Mutations in a minibinder designed against enamine deaminase RidA

The target is enamine deaminase RidA from Rhodobacterales.

Target sequence: MNRTIQTNKAPPSFSAYSQAVEVPAHARTVYVSGQVGADADGRIPEDPETQHVLAWRNVFAILEAAGMAKTDIVDVFAIVTSQEGVKTFREVRDRMFDGHLACSTIMIAGLASPDWKIEIAVRAARVD

Starting binder sequence: GRFERLVKKLEKLMKRAAELAEKAAEAGNTSVANQARGLYNLMSTYLENAEDPTEESVDWMELAVKAYAKELKKLEKKFEKSQ

Predicted starting complex, target first:
């Protein structure tokens, strides 16, 4: 099983994420390409929080197709476009993870389109 | 000593998180309940892996306790607003 690692010998987590996650040697892994907040019609809503929710829903849908659940996510790499986006990311992640914890990296950067407010790539792992 | 005080603070935060999880579940607020359980697990794992203290590791532990307290307070406020 994936194992959360915590230590008091390094800086703590400053929000709800794991310092590290250990994946067993026999686990299968799935890499989810960066997901933007596109709806089923391929449209990008103007509201940033709606884009965050859609990006996570797209990640979860892809994981489901791979026979995995959000609790199999071990690592999150997210790009937001503003400081306000960092706050929104943490709030939406914590809500949609529903108590699950993973490694987390977030950057503020420009994305391929100015309309995109978030992009989320994840790694998931499980032992079947 | 300072390490022992931080352990007691962390245990107190864990108790508060468990109580919040119970109250939120009873009120039908599964989102807050699950987030509180997640925070409890994060703190429990930290405490289980607290090793022989040094001045440096106790400094990091103090920051950890402050961060966990902040996260728990945010979650408690979310629950209060949902009532």
């Amino acid at each position: 099983m994936n194992r959360t690692i915590q230590t008091n010998k390094a800086p703590p987590s400053f929000s709800a994420y794991s310092q590290a996650v250990e994946v067993p040697a026999h686990a299968r892994t799935v890499y989810v390409s960066g997901q933007v907040g596109a709806d089923a019609d391929g449209r990008i809503p103007e509201d940033p929080e709606t884009q965050h929710v859609l990006a996570w829903r797209n990640v979860f849908a892809i994981l489901e197709a791979a026979g995995m659940a959000k609790t199999d996510i071990v690592d999150v790499f997210a790009i937001v476009t503003s400081q306000e986006g960092v706050k929104t990311f943490r709030e939406v992640r914590d809500r949609m993870f529903d108590g699950h914890l993973a490694c987390s990296t977030i950057m503020i950067a420009g994305l391929a389109s100015p309309d995109w407010k978030i992009e989320i790539a994840v790694r998931a792992a499980r032992v079947d | 000593g300072r390490f022992e005080r931080l352990v007691k603070k962390l245990e107190k935060l864990m108790k508060r998180a468990a109580e919040l999880a119970e109250k939120a579940a009873e009120a039908g607020n599964t989102s807050v309940a699950n987030q509180a359980r997640g925070l409890y697990n994060l703190m429990s794992t930290y405490l289980e892996n607290a090793e022989d203290p040094t001045e440096e590791s106790v400094d990091w532990m103090e920051l950890a306790v402050k961060a966990y307290a902040k996260e728990l307070k945010k979650l408690e406020k979310k629950f209060e607003k949902s009532q």

All structures and outcomes described here come from computational prediction, not from experiment.

1. For the Glu71Arg variant, predicted binding is far weaker than for the starting binder, which is the initial template. Glu71, in helix 3, packs against target Ser15 and lies near the like charge of target Asp94. Arginine reverses that charge, yet the complex cannot be placed with confidence. Its longer side chain may fit poorly here, outweighing any electrostatic benefit.

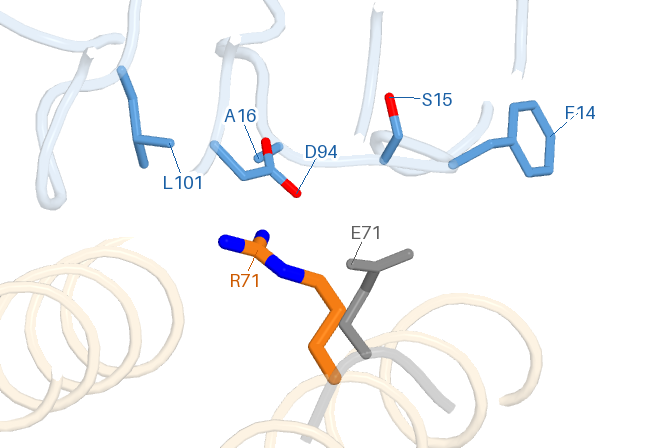
Glu71Arg near target Phe14, Ser15 and Asp94, with the old side chain in gray, the new one in orange and target residues in blue. In every panel, a dashed line is a polar contact in that particular model; a bond that most other predictions lack is treated as absent in the text.

2. When Thr45Asp is modeled, the stability of the complex is about the same. Thr45, in helix 2, packs against target Thr4 and Gln6, whereas aspartate hydrogen-bonds to Thr4. The binder shifts, gaining contacts with target Arg95 and a salt bridge from its Arg37 to target Asp98, but losing others, including packing on target Leu101 and Asn8. These changes appear to cancel, and the template is kept.

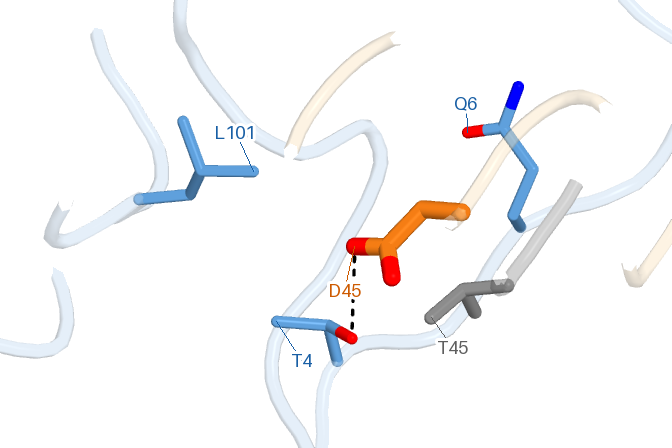
Thr45Asp with target Thr4, Gln6 and Leu101.

3. In the Glu51Leu variant, predicted recognition of the target is poorer. Glu51 sits in a loop and only grazes target Asn8, but with leucine no reliable binding mode emerges. So light a contact does not explain the loss, although a hydrophobic side chain may be ill suited to the neighborhood of target Lys9.

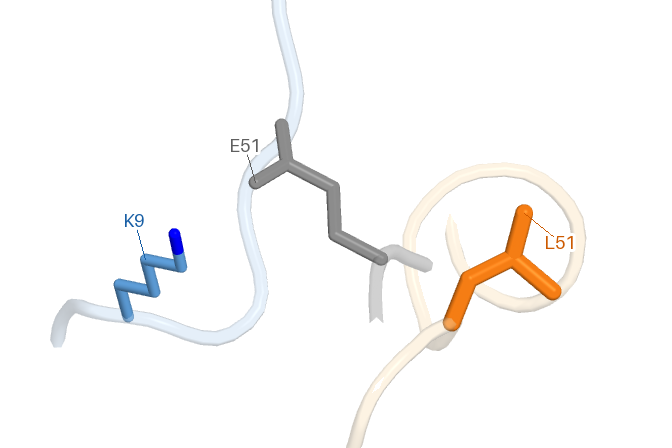
Glu51Leu with target Lys9.

4. With Trp60Tyr, predicted binding deteriorates sharply relative to the template. Trp60, in helix 3, lies against target Lys9, Ala10 and Pro11, while the tyrosine variant has no well-defined position on the target. Proline rings pack well against aromatic faces, and the broad indole probably covers this stretch better than a single ring can.

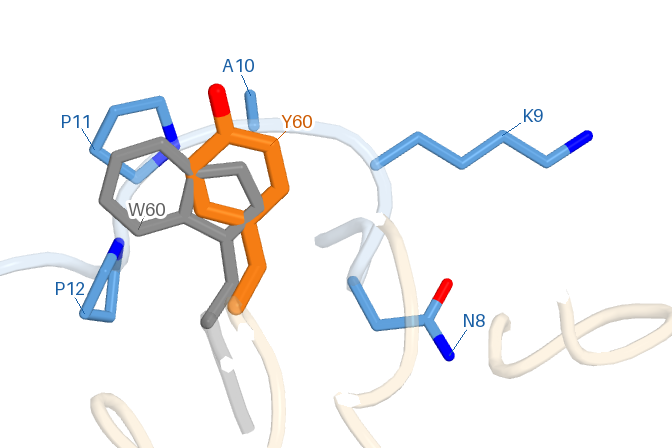
Trp60Tyr with target Lys9, Ala10, Pro11 and Pro12.

5. It would seem that Gln35Tyr leaves predicted affinity much lower. Gln35, in helix 2, rests against target Asp94, and with tyrosine the arrangement of the two proteins becomes uncertain. A rigid aromatic ring may be hard to accommodate in this charged region.

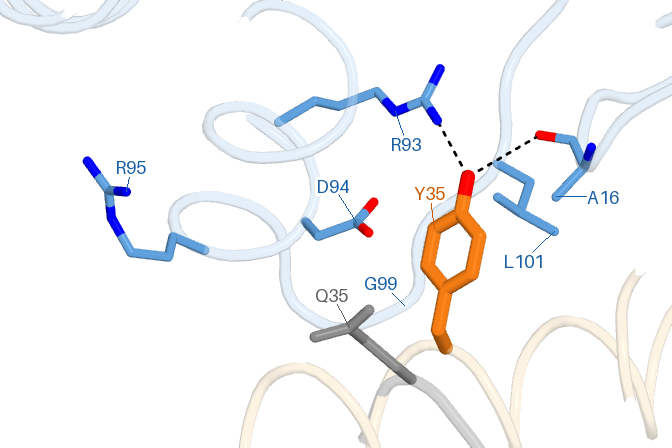
Gln35Tyr with target Arg93, Asp94, Arg95 and Leu101.

6. Val58Leu pushes predicted binding upward, and this design becomes the template. Neither side chain at this helix 3 position makes lasting contact with the target. Elsewhere, binder Glu51 gains a backbone hydrogen bond to target Asn8, and binder Met61 packs on the same residue. The effect is presumably indirect: leucine favors helices more than valine does and may help seat this end of the binder.

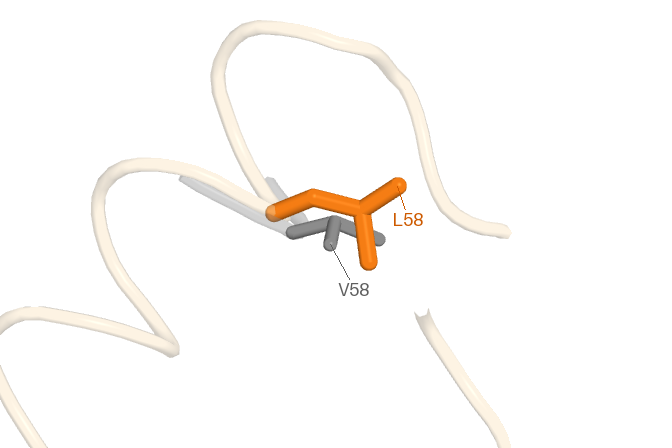
Val58Leu, with no target residue close enough to be drawn.

7. For the Ala67Ile variant, the predicted strength of binding grows, and the mutation joins Val58Leu in the template. Ala67, in helix 3, only brushes target Ser13 and Phe14, whereas isoleucine packs against Pro12 and Phe14. The larger hydrophobic side chain probably fills space that alanine leaves open. Binder Leu42 also gains contact with target Ala16, although binder Met61 loses its packing on Asn8.

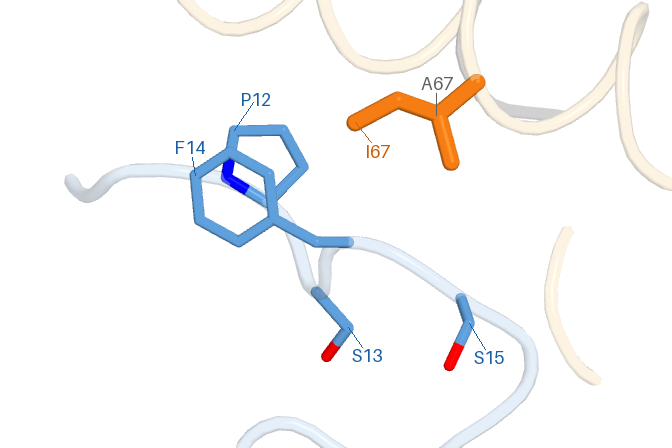
Ala67Ile with target Pro12, Ser13, Phe14 and Ser15.

8. When Thr45Asp and Glu48Gln are modeled together, the complex is strongly destabilized. Asp45 hydrogen-bonds to target Thr4 and still packs on Gln6, while position 48, also in helix 2, stays clear of the target. The binder gains contacts with target Arg95 but loses three others: Leu42 with target Ala16, Ile67 with target Pro12, and the hydrogen bond from Tyr68 to target Gln6. This design alone cannot apportion the loss between the mutations.

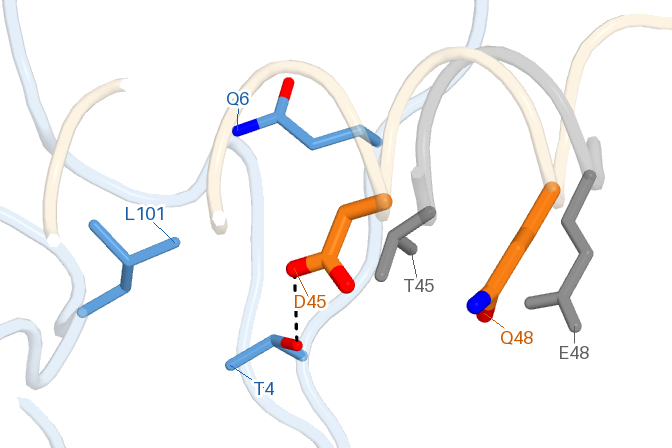
Thr45Asp and Glu48Gln with target Thr4, Gln6 and Leu101.

9. In the variant carrying only Thr45Asp, predicted recognition is poorer than for the template. The hydrogen bond to target Thr4 forms again and binder Asn49 reaches target Gln6, but the same three contacts disappear. A mutation tolerated in the starting binder thus carries a cost here, possibly because it disturbs the packing that came with Ile67. The larger loss in design 8 suggests that Glu48Gln adds a penalty in that pairing.

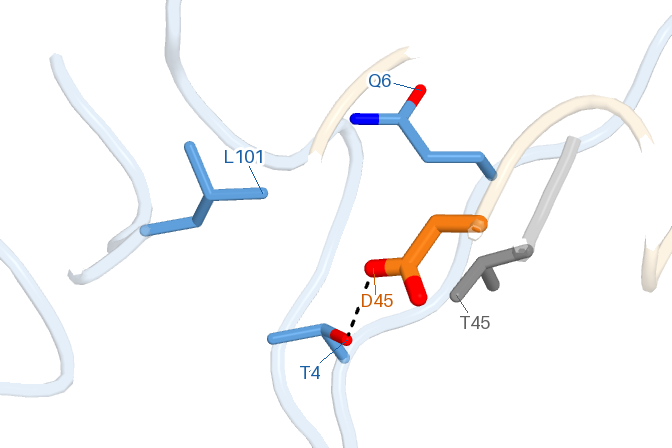
Thr45Asp alone, with target Thr4, Gln6 and Leu101.

10. With Thr45Asp and Thr54Asp combined, predicted binding deteriorates greatly. Asp45 touches target Thr4 and Gln6 and hydrogen-bonds to the former, while loop position 54 has no stable target contact before or after. The binder again picks up target Arg95, but its packing on target Lys9, Pro12 and Ala16 is reduced. The drop exceeds that of Thr45Asp alone, suggesting a contribution from the second aspartate.

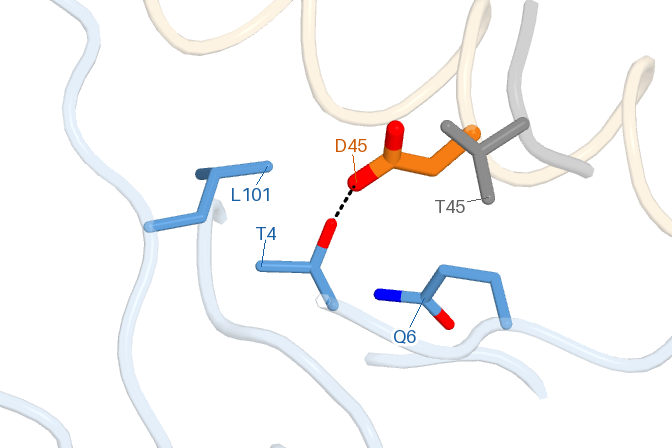
Thr45Asp with target Thr4, Gln6 and Leu101.

11. Thr54Asp by itself appears to leave predicted affinity lower. The residue remains away from the target, yet the contacts of binder Leu42 with Ala16, Ile67 with Pro12 and Tyr68 with Gln6 are lost. New hydrogen bonds to the target backbone at Gln6, Arg95 and Gly99 do not compensate. The loop may help set the angle at which the helices meet the target.

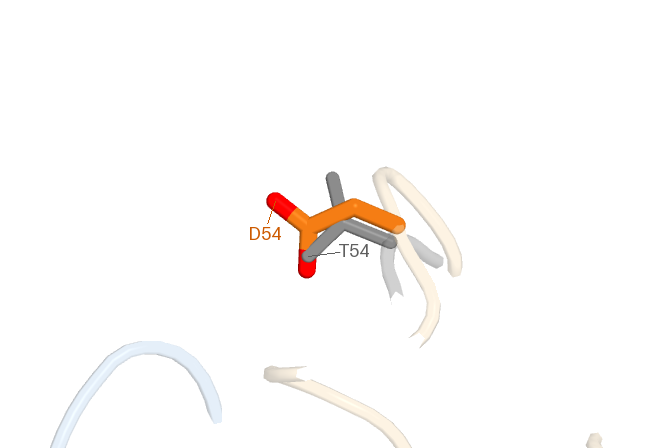
Thr54Asp, with no target residue near enough to show.

12. Ser57Leu pushes predicted binding downward. Ser57, in helix 3, packs against target Asn8, whereas leucine contacts Lys9 instead. Binder Asn49 gains a hydrogen bond to the backbone of target Gln6, but a small polar side chain seems the better partner for Asn8.

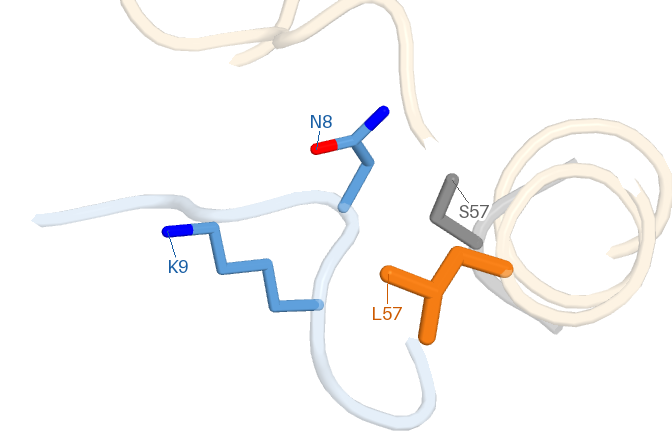
Ser57Leu with target Asn8 and Lys9.

13. For the Asn34Arg variant, the predicted strength of binding shrinks sharply. Asn34, in helix 2, packs on target Asp98 and hydrogen-bonds to it. Arginine keeps the packing and forms a salt bridge instead. Binder Asn49 gains a hydrogen bond to target Gln6, but binder Glu51 loses its backbone bond to target Asn8. An exposed salt bridge often yields little net energy, and the longer side chain may displace the binder.

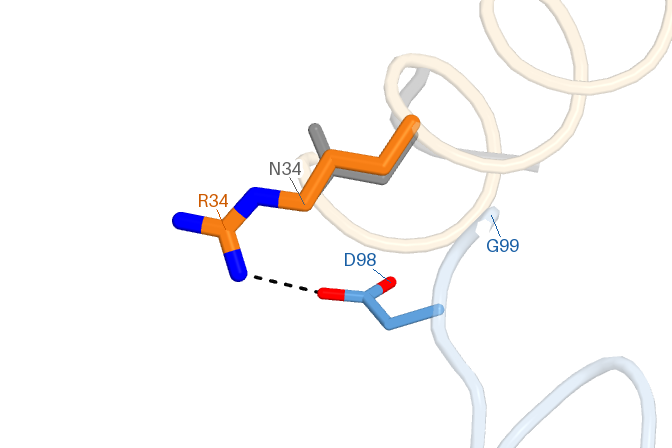
Asn34Arg with target Asp98 and Gly99.

14. When Thr45Asp is modeled with Lys77Glu, the complex is destabilized. Asp45 retains only the packing on target Gln6, and position 77, in helix 3, has no sustained target contact in either form. Binder Tyr46 loses target Gln6, Ile67 loses target Pro12, and the salt bridge from Glu51 to target Lys9 breaks. The outcome resembles that of Thr45Asp alone, so no separate effect of Lys77Glu is evident.

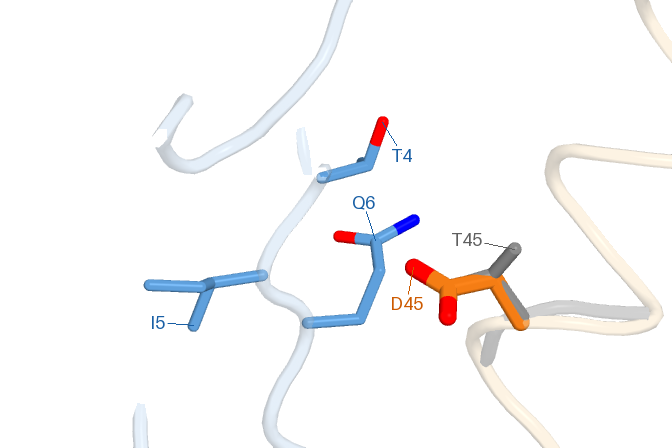
Thr45Asp with target Thr4, Ile5 and Gln6.

15. In the variant combining Arg37Met and Pro53Val, predicted recognition is better, and both mutations enter the template. Neither position 37, in helix 2, nor position 53, in the loop, holds a contact with the target before or after. Binder Ser57 gains a backbone hydrogen bond to target Asn8, while binder Glu51 loses its packing on target Lys9. A subtle adjustment of the binder's shape is plausible, but neither mutation can be credited individually.

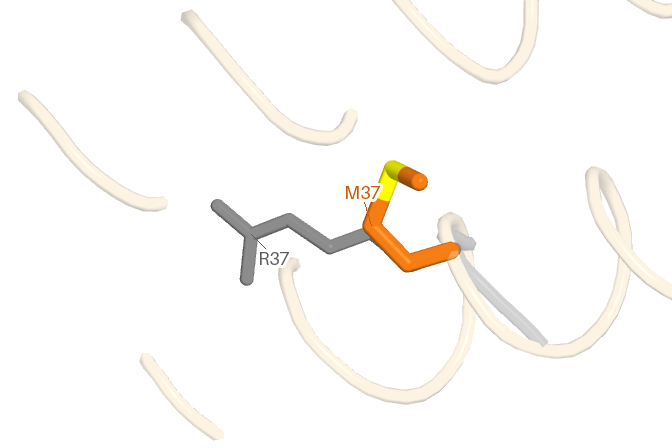
Arg37Met, with no target residue within drawing distance.

16. With Met61Phe and Ala64Val, predicted binding falls far below that of the new template. In helix 3, Met61 only skims target Asn8 and Ala64 packs on target Pro12. With both enlarged, no dependable binding geometry is found. Crowding against this target loop is a likely cause, though either mutation could be responsible.

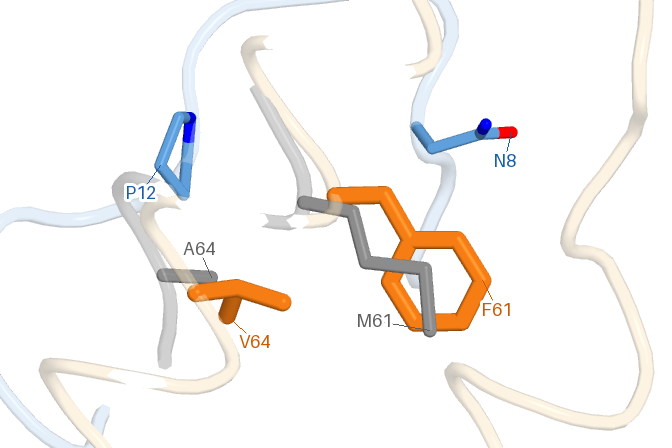
Met61Phe and Ala64Val with target Asn8 and Pro12.

17. Together, Gln35Arg and Thr45Asp seem to leave predicted affinity lower. Arg35 extends the contact with target Asp94 to Arg95 and Asp98, while Asp45 trades its packing for a hydrogen bond to target Thr4. Binder Leu42 loses target Ala16. Because Thr45Asp was already unfavorable in the preceding template, the effect of the arginine itself remains unresolved.

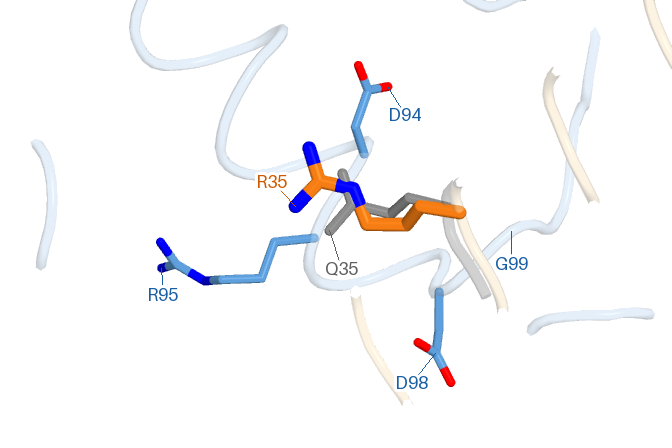
Gln35Arg with target Asp94, Arg95, Asp98 and Gly99.

18. Tyr46His pushes predicted binding down. Tyr46, in helix 2, spans target Gln6, Thr7 and Asn8, whereas histidine reaches only Asn8. Binder Asn49, Glu51 and Met61 gain contacts along the same target loop, but these apparently cannot replace the coverage of the larger ring.

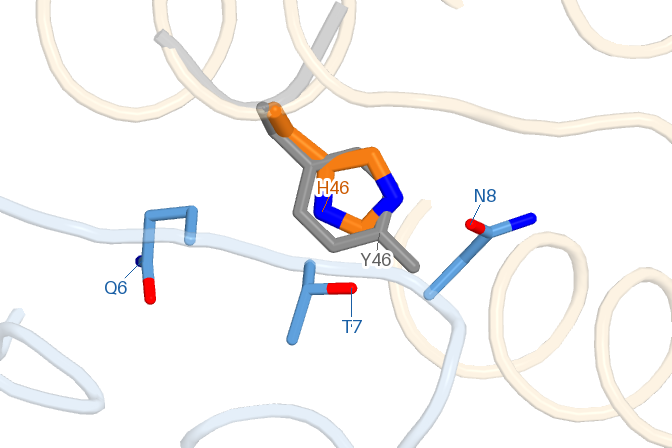
Tyr46His with target Gln6, Thr7 and Asn8.

19. For the variant with Leu63Val and Lys78Arg, both in helix 3, the predicted strength of binding declines. Valine packs on target Pro12 as leucine does, position 78 stays off the interface, and binder Glu51 regains packing on target Lys9. These contacts do not account for the decline. Valine's shorter reach or lower helix propensity may matter, but the mutations are not tested separately.

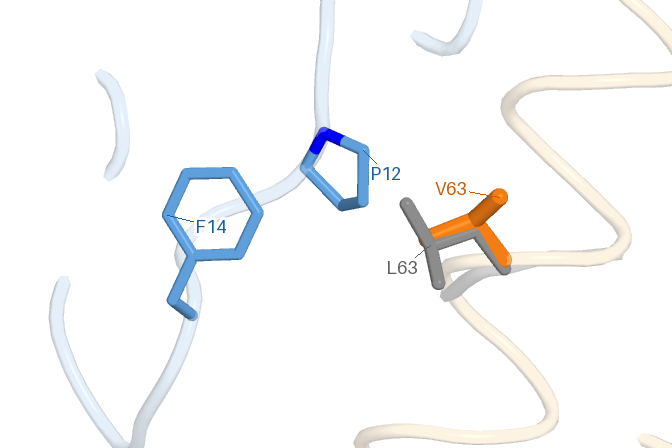
Leu63Val with target Pro12 and Phe14.

The best binder overall is design 15, which carries Arg37Met, Pro53Val, Val58Leu and Ala67Ile. It is predicted to bind far better than the starting binder, and its interface is modeled with confidence.

Final binder sequence: GRFERLVKKLEKLMKRAAELAEKAAEAGNTSVANQAMGLYNLMSTYLENAEDVTEESLDWMELAVKIYAKELKKLEKKFEKSQ

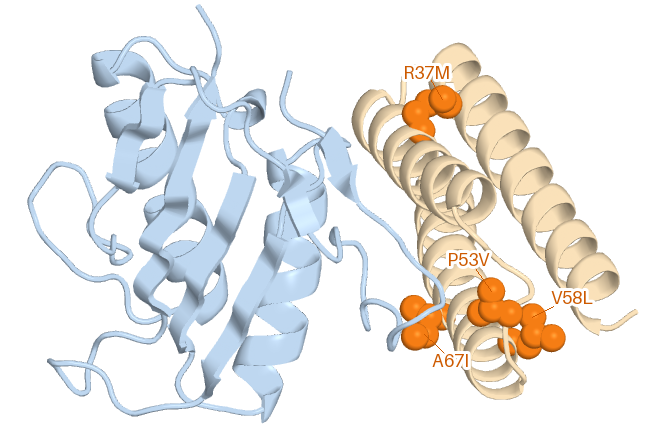
The final complex, with the target in pale blue, the binder in pale orange and the side chains that differ from the start as orange spheres.

The predictions favor a binder that covers the target loop from Gln6 to Ala16. Its nonpolar stretch, Ala10 to Phe14, is met by the large indole of binder Trp60, by Leu63, by a small Ala64 and by Ile67, the only retained mutation that directly touches the target. Its polar stretch is met by binder Tyr46 across Gln6 to Asn8, Tyr68 hydrogen-bonding to Gln6, and a small Ser57 at Asn8. Binder Glu51 adds a backbone hydrogen bond to Asn8 and a salt bridge to Lys9.

Around this core, the models favor binder Leu42 against target Ala16 and Leu101, a neutral Thr45 against Thr4 and Gln6, and the amides Asn34 and Gln35 against Asp98 and Asp94. Binder Glu71, on target Ser15, is preferred to arginine despite the nearby like charge. Away from direct contact, they favor Leu58 and the pair Met37 and Val53.

The predictions argue against smaller rings at binder positions 46 and 60, leucine at 51 or 57, tyrosine at 35, and enlarging 61 and 64 together. They also disfavor arginine at 34 or 71 and, in the improved binder, aspartate at 45 or 54. In these models, a new hydrogen bond or salt bridge seldom repays the loss of established contacts with the target loop.